Nanobody design against a bacterial DUF1795 domain-containing protein

The target is a bacterial DUF1795 domain-containing protein: MSKSYEGDGLQFQYPTSWTLEREENENGWGITIQSPGTAFVLIVCDQDMPDSEELADATLQALKNDYPGLEFDPVIEDLCGQPSVGHNIQFFSLDLGNSCKTRCVYSQEGTILILSQVSDLEIEKYGPAMQALSSSLKIDDE

The starting nanobody is: QVQLVESGGGLVQAEGSLRLSCLVSGDIFSKSPLGWYRQAPGKQREFVARITSKGSTKYADSVRGRFTISKDNSKKTLYLQMGSLQPEDTAVYYCRLVRRASYWGQGTQVTVSS

Modelled complex:
Amino acid sequence: MSKSYEGDGLQFQYPTSWTLEREENENGWGITIQSPGTAFVLIVCDQDMPDSEELADATLQALKNDYPGLEFDPVIEDLCGQPSVGHNIQFFSLDLGNSCKTRCVYSQEGTILILSQVSDLEIEKYGPAMQALSSSLKIDDE
Amino acid sequence: QVQLVESGGGLVQAEGSLRLSCLVSGDIFSKSPLGWYRQAPGKQREFVARITSKGSTKYADSVRGRFTISKDNSKKTLYLQMGSLQPEDTAVYYCRLVRRASYWGQGTQVTVSS
Repeated sequence: MSKSYEGDGLQFQYPTSWTLEREENENGWGITIQSPGTAFVLIVCDQDMPDSEELADATLQALKNDYPGLEFDPVIEDLCGQPSVGHNIQFFSLDLGNSCKTRCVYSQEGTILILSQVSDLEIEKYGPAMQALSSSLKIDDE
Repeated sequence: QVQLVESGGGLVQAEGSLRLSCLVSGDIFSKSPLGWYRQAPGKQREFVARITSKGSTKYADSVRGRFTISKDNSKKTLYLQMGSLQPEDTAVYYCRLVRRASYWGQGTQVTVSS
């Protein structure tokens, strides 16, 4: 069972058991969609309009600062009807492996970071829902 | 093909004013975030101001209160009204449009003499 979000030039669907929280700040806004477990999706609009590669690289560097042993692969793929850039990232936190994906795209309001993360122990439980959310994501482009 | 053409730069005395214009070719102007950036000699290009497709504005601290960004969708033109200019505002000013990629103009020189 799913809910729809519509706002901020975005549309997506997420499970009814997950919690959505939106926050504004001086640089834009962020939406966190949190599962009951370790899985979550973060969507951030940076209204300073960095290039998508700059935002992706800054995000990777921030994770490297927190997890110096992380591994990553650069990714270029289509998302929301446009090219996206980002990384597939693996790291350990408290001896638990985590899988993180980052993708950056442009919108009418600014540059969008989409970050999804889940512990390796819960990938099978929450992975399908995370993928369904990502597949339902639309960004206004009229 | 999207092209951005800046104009309105020149030499001005300190405390003077200039208005920069950026004409955008193509139909994507009204739906795209737009911005102004500048690059002084020997420095990296820095953010000056931006306006989103819905009209929300933001300014760098160094220009807040002195510069005003605006746009005219019917003329496909982005503006930067610069007031109280100081020598440290001397730079090449670039306009930028973001839609599926970043598009930059060729720049217009602003020189502020003391």

All structures and binding changes here come from a prediction model's assessment of each variant, not from measurement.

1. With S53A in CDR2, the predicted interface is likely better than that of the starting design. The start has no reliable docking arrangement, whereas Ala53 rests against target Gln108 and shares a backbone-to-backbone hydrogen bond with it. A methyl group may sit there more easily than a hydroxyl, though there are no earlier contacts to compare. This design becomes the parent, the best so far, on which further replacements are made.

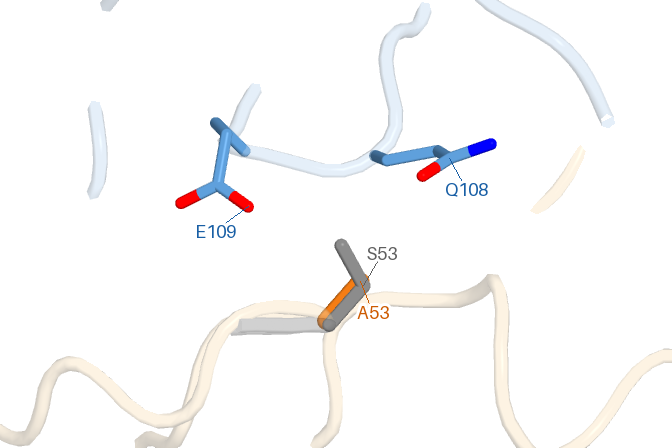
S53A beside target Gln108 and Glu109, with the old side chain gray, the new one orange and target residues blue. In every panel, a dashed line is a polar contact in that particular model; a bond that most other predictions lack is treated as absent in the text.

2. Per the model, K31S in CDR1 with K58R in CDR2 probably impairs recognition of the target. In the parent, Lys31 lies against target Gln108 and Glu142 and hydrogen-bonds to the latter's backbone, while Lys58 hydrogen-bonds to target Asn27 and forms a salt bridge with Asp48. The variant cannot be placed reliably. Losing a long, positive side chain near the target's acidic tail is a plausible cause, but neither replacement is tested alone. The parent stays.

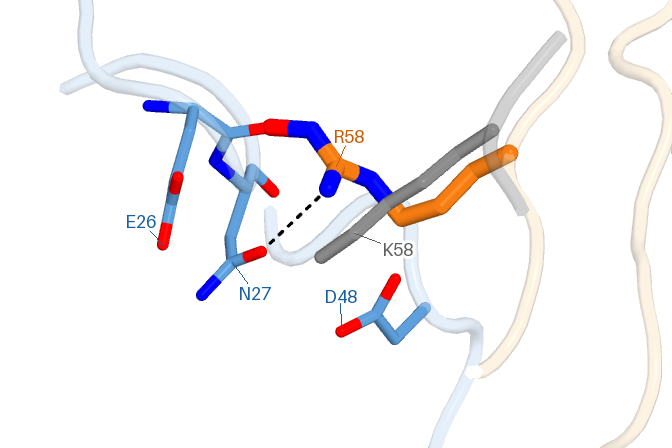
K58R near target Glu26, Asn27 and Asp48.

3. If we introduce K54R in CDR2, we can expect roughly steady binding. Arg54 keeps the lysine's backbone hydrogen bond and packing with target Glu109, and adds salt bridges to target Glu109 and Asp140. These bring no clear benefit, perhaps because exposed charges are already well satisfied by water. The parent keeps Lys54.

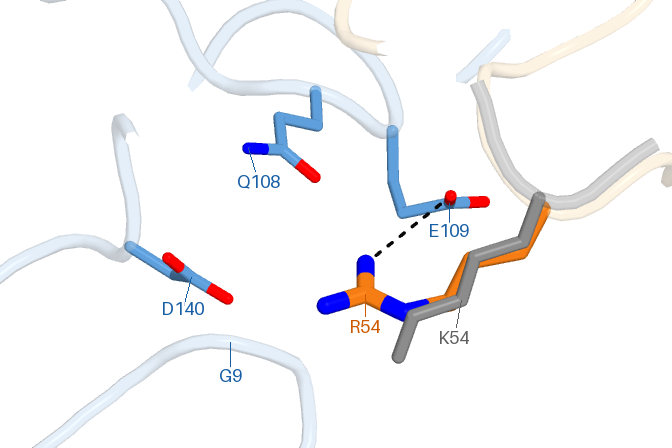
K54R with target Gly9, Gln108, Glu109 and Asp140.

4. The modelled interface for A101F in CDR3 is likely worse than the parent's. Ala101 only grazes target Tyr106, and with phenylalanine no dependable complex emerges. An aromatic neighbour does not guarantee stacking, and the bulk may instead disturb the loop. The replacement is dropped.

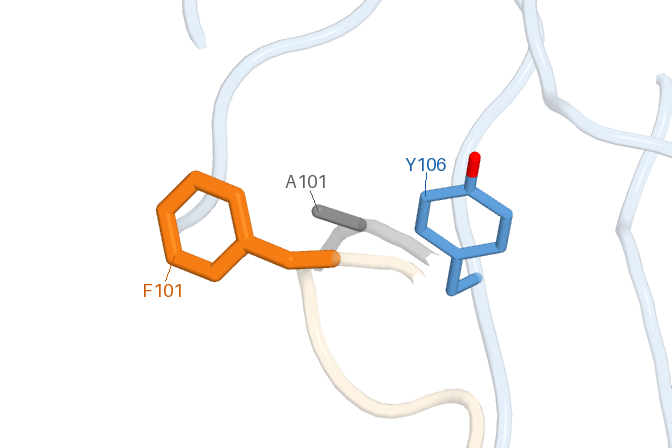
A101F next to target Tyr106.

5. According to the model, A101L probably weakens recognition. Leucine replaces the same light touch on target Tyr106, and the docking again becomes uncertain. Since aliphatic and aromatic side chains both fare poorly, size may be the problem. Ala101 stays.

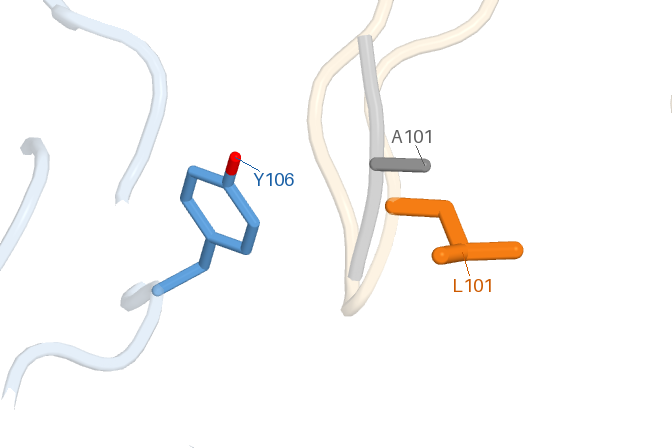
A101L next to target Tyr106.

6. If we combine K54R, T57I and K58R in CDR2, the prediction is much tighter binding. Arg54 keeps its contacts with target Glu109, adds a salt bridge to it and leans on target Asp8. Binder position 57 makes no lasting contact as threonine or isoleucine. Arg58 retains the salt bridge to target Asp48, but loses the lysine's packing there and its bond to target Asn27. Nearby, binder Arg50 trades a hydrogen bond to target Gln47 for a salt bridge with Asp48. Better charge pairing across this acidic surface may explain the gain, though no single replacement can be credited. All three enter the new parent.

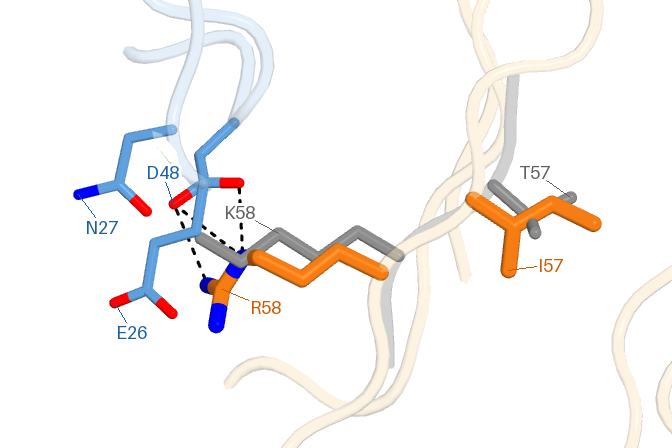
K58R and T57I, shown with target Glu26, Asn27 and Asp48.

7. For R96E in CDR3, the computed interface is likely far worse than the parent's. Arg96 lies against target Met49, hydrogen-bonds to its backbone and pairs with target Asp51. Glutamate cannot donate that hydrogen bond and should repel the aspartate, which may be why no convincing complex forms. Arg96 stays.

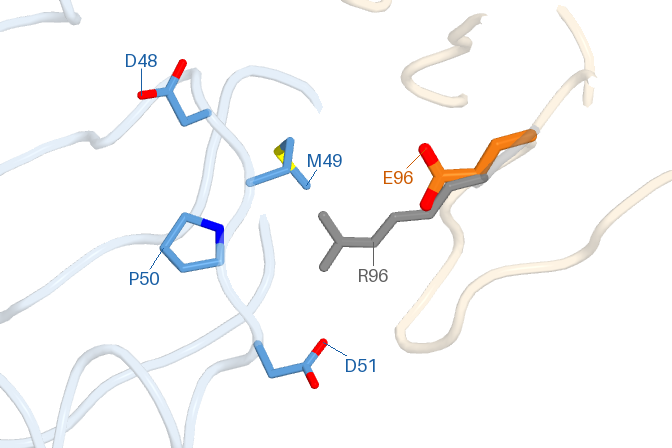
R96E beside target Asp48, Met49, Pro50 and Asp51.

8. Per the model, R99V with A101L in CDR3 probably impairs recognition severely. Arg99 has a salt bridge to target Asp141 and a hydrogen bond to its backbone, neither of which a valine side chain can supply. Leucine near target Tyr106 is already unfavorable alone, so valine's share of the damage is unknown. The variant has no settled placement and is discarded.

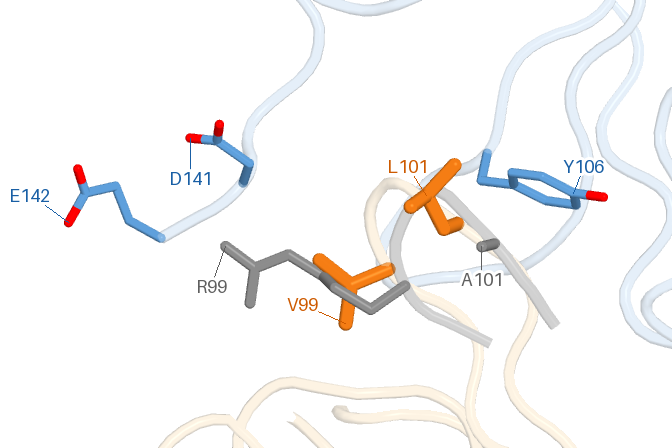
R99V and A101L with target Tyr106, Asp141 and Glu142.

9. If we introduce S32D in CDR1, we can expect much looser binding. Ser32 merely brushes target Gln108, yet the aspartate variant cannot be docked with confidence. The contacts do not explain so large a loss, although negative charge may be unwelcome near an acidic target. The parent is unchanged.

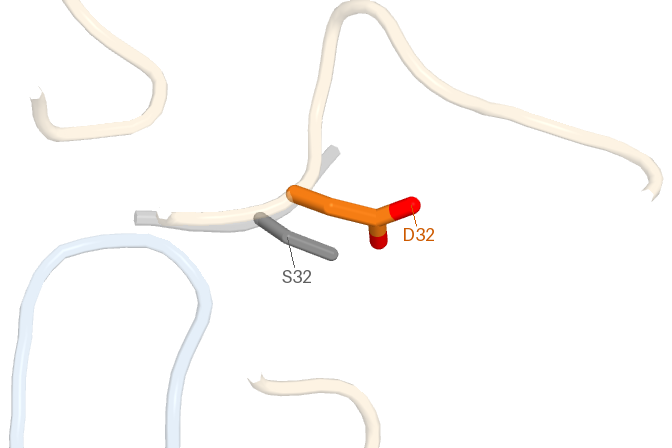
S32D, with no target residue close enough to be drawn.

10. With R54Y in CDR2 plus R96S and R100Y in CDR3, the predicted interface is likely far worse than the parent's. The three arginines form salt bridges with target Glu109, Asp51 and Asp141, respectively, and without them the model finds no reliable arrangement. Lost charge complementarity is a reasonable inference, but the effects cannot be separated. None is kept.

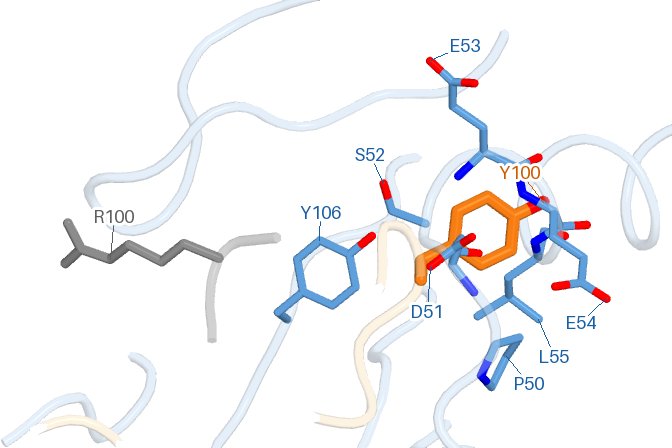
R100Y, with the variant laid onto the parent's pose, shown with target Pro50 through Leu55 and Tyr106.

11. The model suggests that A53R in CDR2 with R99S in CDR3 probably enhances recognition. Arg53 gives up alanine's backbone hydrogen bonds to target Gln108 and Glu109, but still lies against Gln108 and gains a salt bridge to Glu109. Ser99 loses the arginine's links to target Asp141 and instead pairs backbone to backbone with target Ser107. Elsewhere, binder Tyr37 and Phe47 engage target Asp48, and binder Arg50 regains its bond to target Gln47, while binder Thr52 and Arg54 lose contacts with target Glu109. The nanobody seems to settle a little differently. Both replacements carry forward into the new parent.

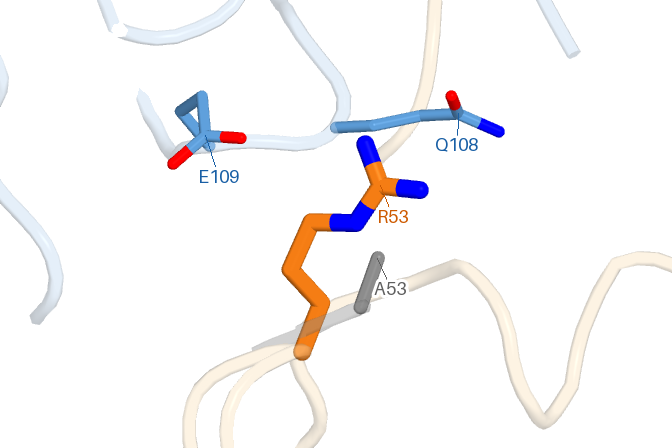
A53R beside target Gln108 and Glu109.

12. If we introduce R53A with A101E, the expected result is much looser binding. Ala53 recovers the backbone bond to target Gln108 but cannot form the salt bridge to Glu109. Glu101 loses the faint contact with target Tyr106 and finds no steady partner. Binder Phe47 also loses its packing against target Asp48, and binder Ser99 its bond to target Ser107. Both replacements make the binder more negative, so either could contribute. The parent stays.

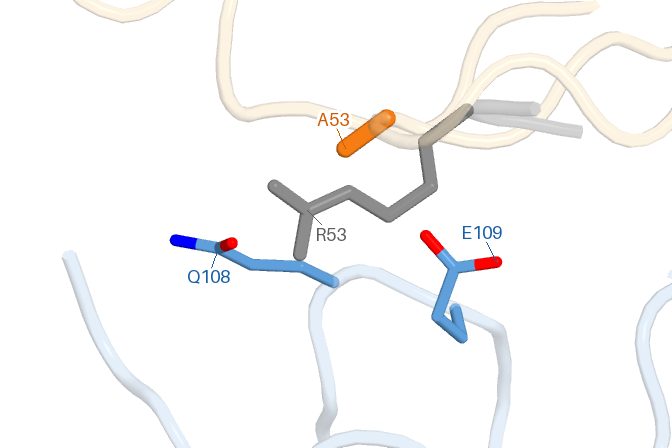
R53A beside target Gln108 and Glu109.

13. The modelled interface for R58Y with R100H is likely far worse than the parent's. Arg58 touches target Glu26 and pairs with Asp48. Arg100 forms a salt bridge with target Asp141 and hydrogen-bonds to the target backbone at Cys80, Gly81 and Ile139. Tyrosine is neutral, and histidine is shorter than arginine and mostly uncharged, so they probably cannot sustain these networks. The docking becomes uncertain, and both are dropped.

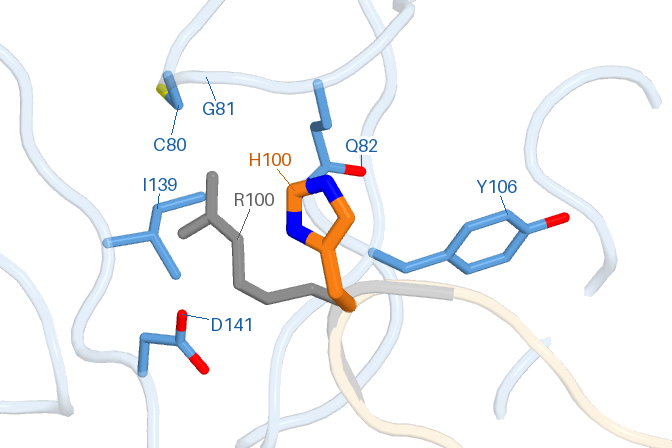
R100H, with the variant laid onto the parent's pose, near target Cys80, Gly81, Ile139 and Asp141.

14. Per the model, P33S in CDR1 with S102Y in CDR3 probably harms recognition greatly. Pro33 nestles against target Met49 and Gln108, whereas serine keeps the Met49 contact and hydrogen-bonds to the Gln108 backbone. Tyr102 touches target Tyr106 as serine does and also reaches target Asp51, but binder Trp104 loses its hydrogen bond to that aspartate. Binder Lys31 loses its packing against target Glu142. A floppier CDR1 or crowding at Asp51 might outweigh the new contacts. Neither replacement is kept.

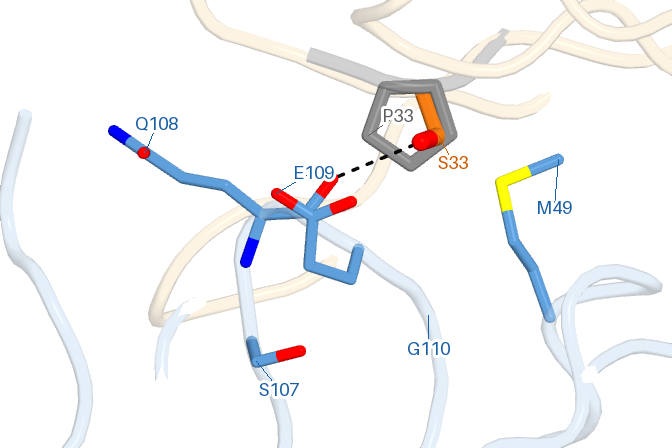
P33S with target Met49 and Ser107 through Gly110.

15. If we introduce R53A alone, the prediction is much looser binding. The salt bridge to target Glu109 goes, while the backbone bond to target Gln108 returns. Binder Tyr37 and Phe47 lose their contacts with target Asp48, and binder Ser99 its bond to target Ser107. This isolates Arg53 as important in this parent, and suggests that it supports the wider arrangement first seen in design 11. Arg53 stays.

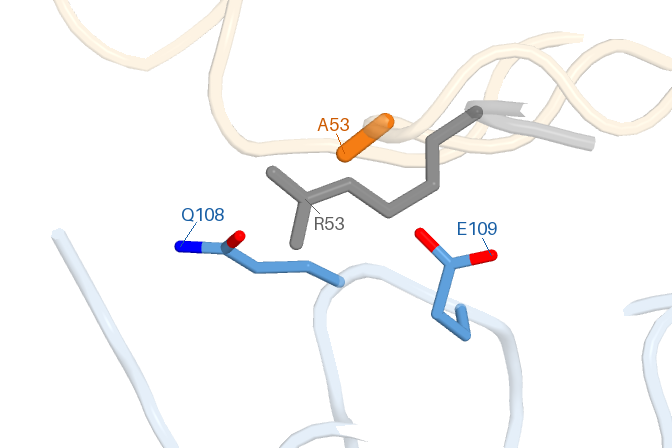
R53A with target Gln108 and Glu109.

The best overall is design 11, which carries S53R, K54R, T57I, K58R and R99S. Its interface is confidently modelled and predicted to be far better than that of the start.

Its sequence is: QVQLVESGGGLVQAEGSLRLSCLVSGDIFSKSPLGWYRQAPGKQREFVARITRRGSIRYADSVRGRFTISKDNSKKTLYLQMGSLQPEDTAVYYCRLVSRASYWGQGTQVTVSS

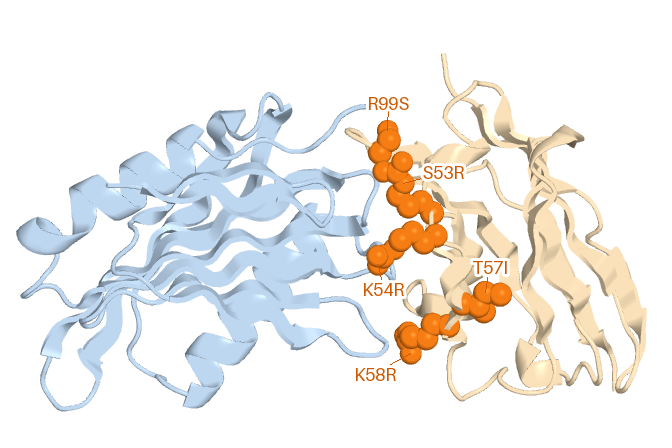
The final complex, with the target pale blue, the binder pale orange and side chains that differ from the start as orange spheres.

Against this target, the predictions favor long, positive side chains facing its acidic loops. Binder Arg50 and Arg58 pair with target Asp48, Arg53 with target Glu109, Arg96 with target Asp51, and Arg100 with target Asp141. Arg50, Arg96 and Arg100 also hydrogen-bond to the target backbone. The evidence is most direct for Arg53 and Arg96, each tested alone.

Around these charges, the favored design packs binder Pro33 and Val98 against target Met49, and uses framework Tyr37, Phe47 and Trp104 along the target's Asp48 to Asp51 stretch. It keeps small residues at binder positions 99, 101 and 102, beside the target strand holding Tyr106 and Ser107. The predictions argue against acidic residues at binder positions 32 and 96, bulk at 101, and swapping the anchoring arginines for neutral residues. Extra contacts at one position are no assurance of better predicted binding, so check what the rest of the interface gives up.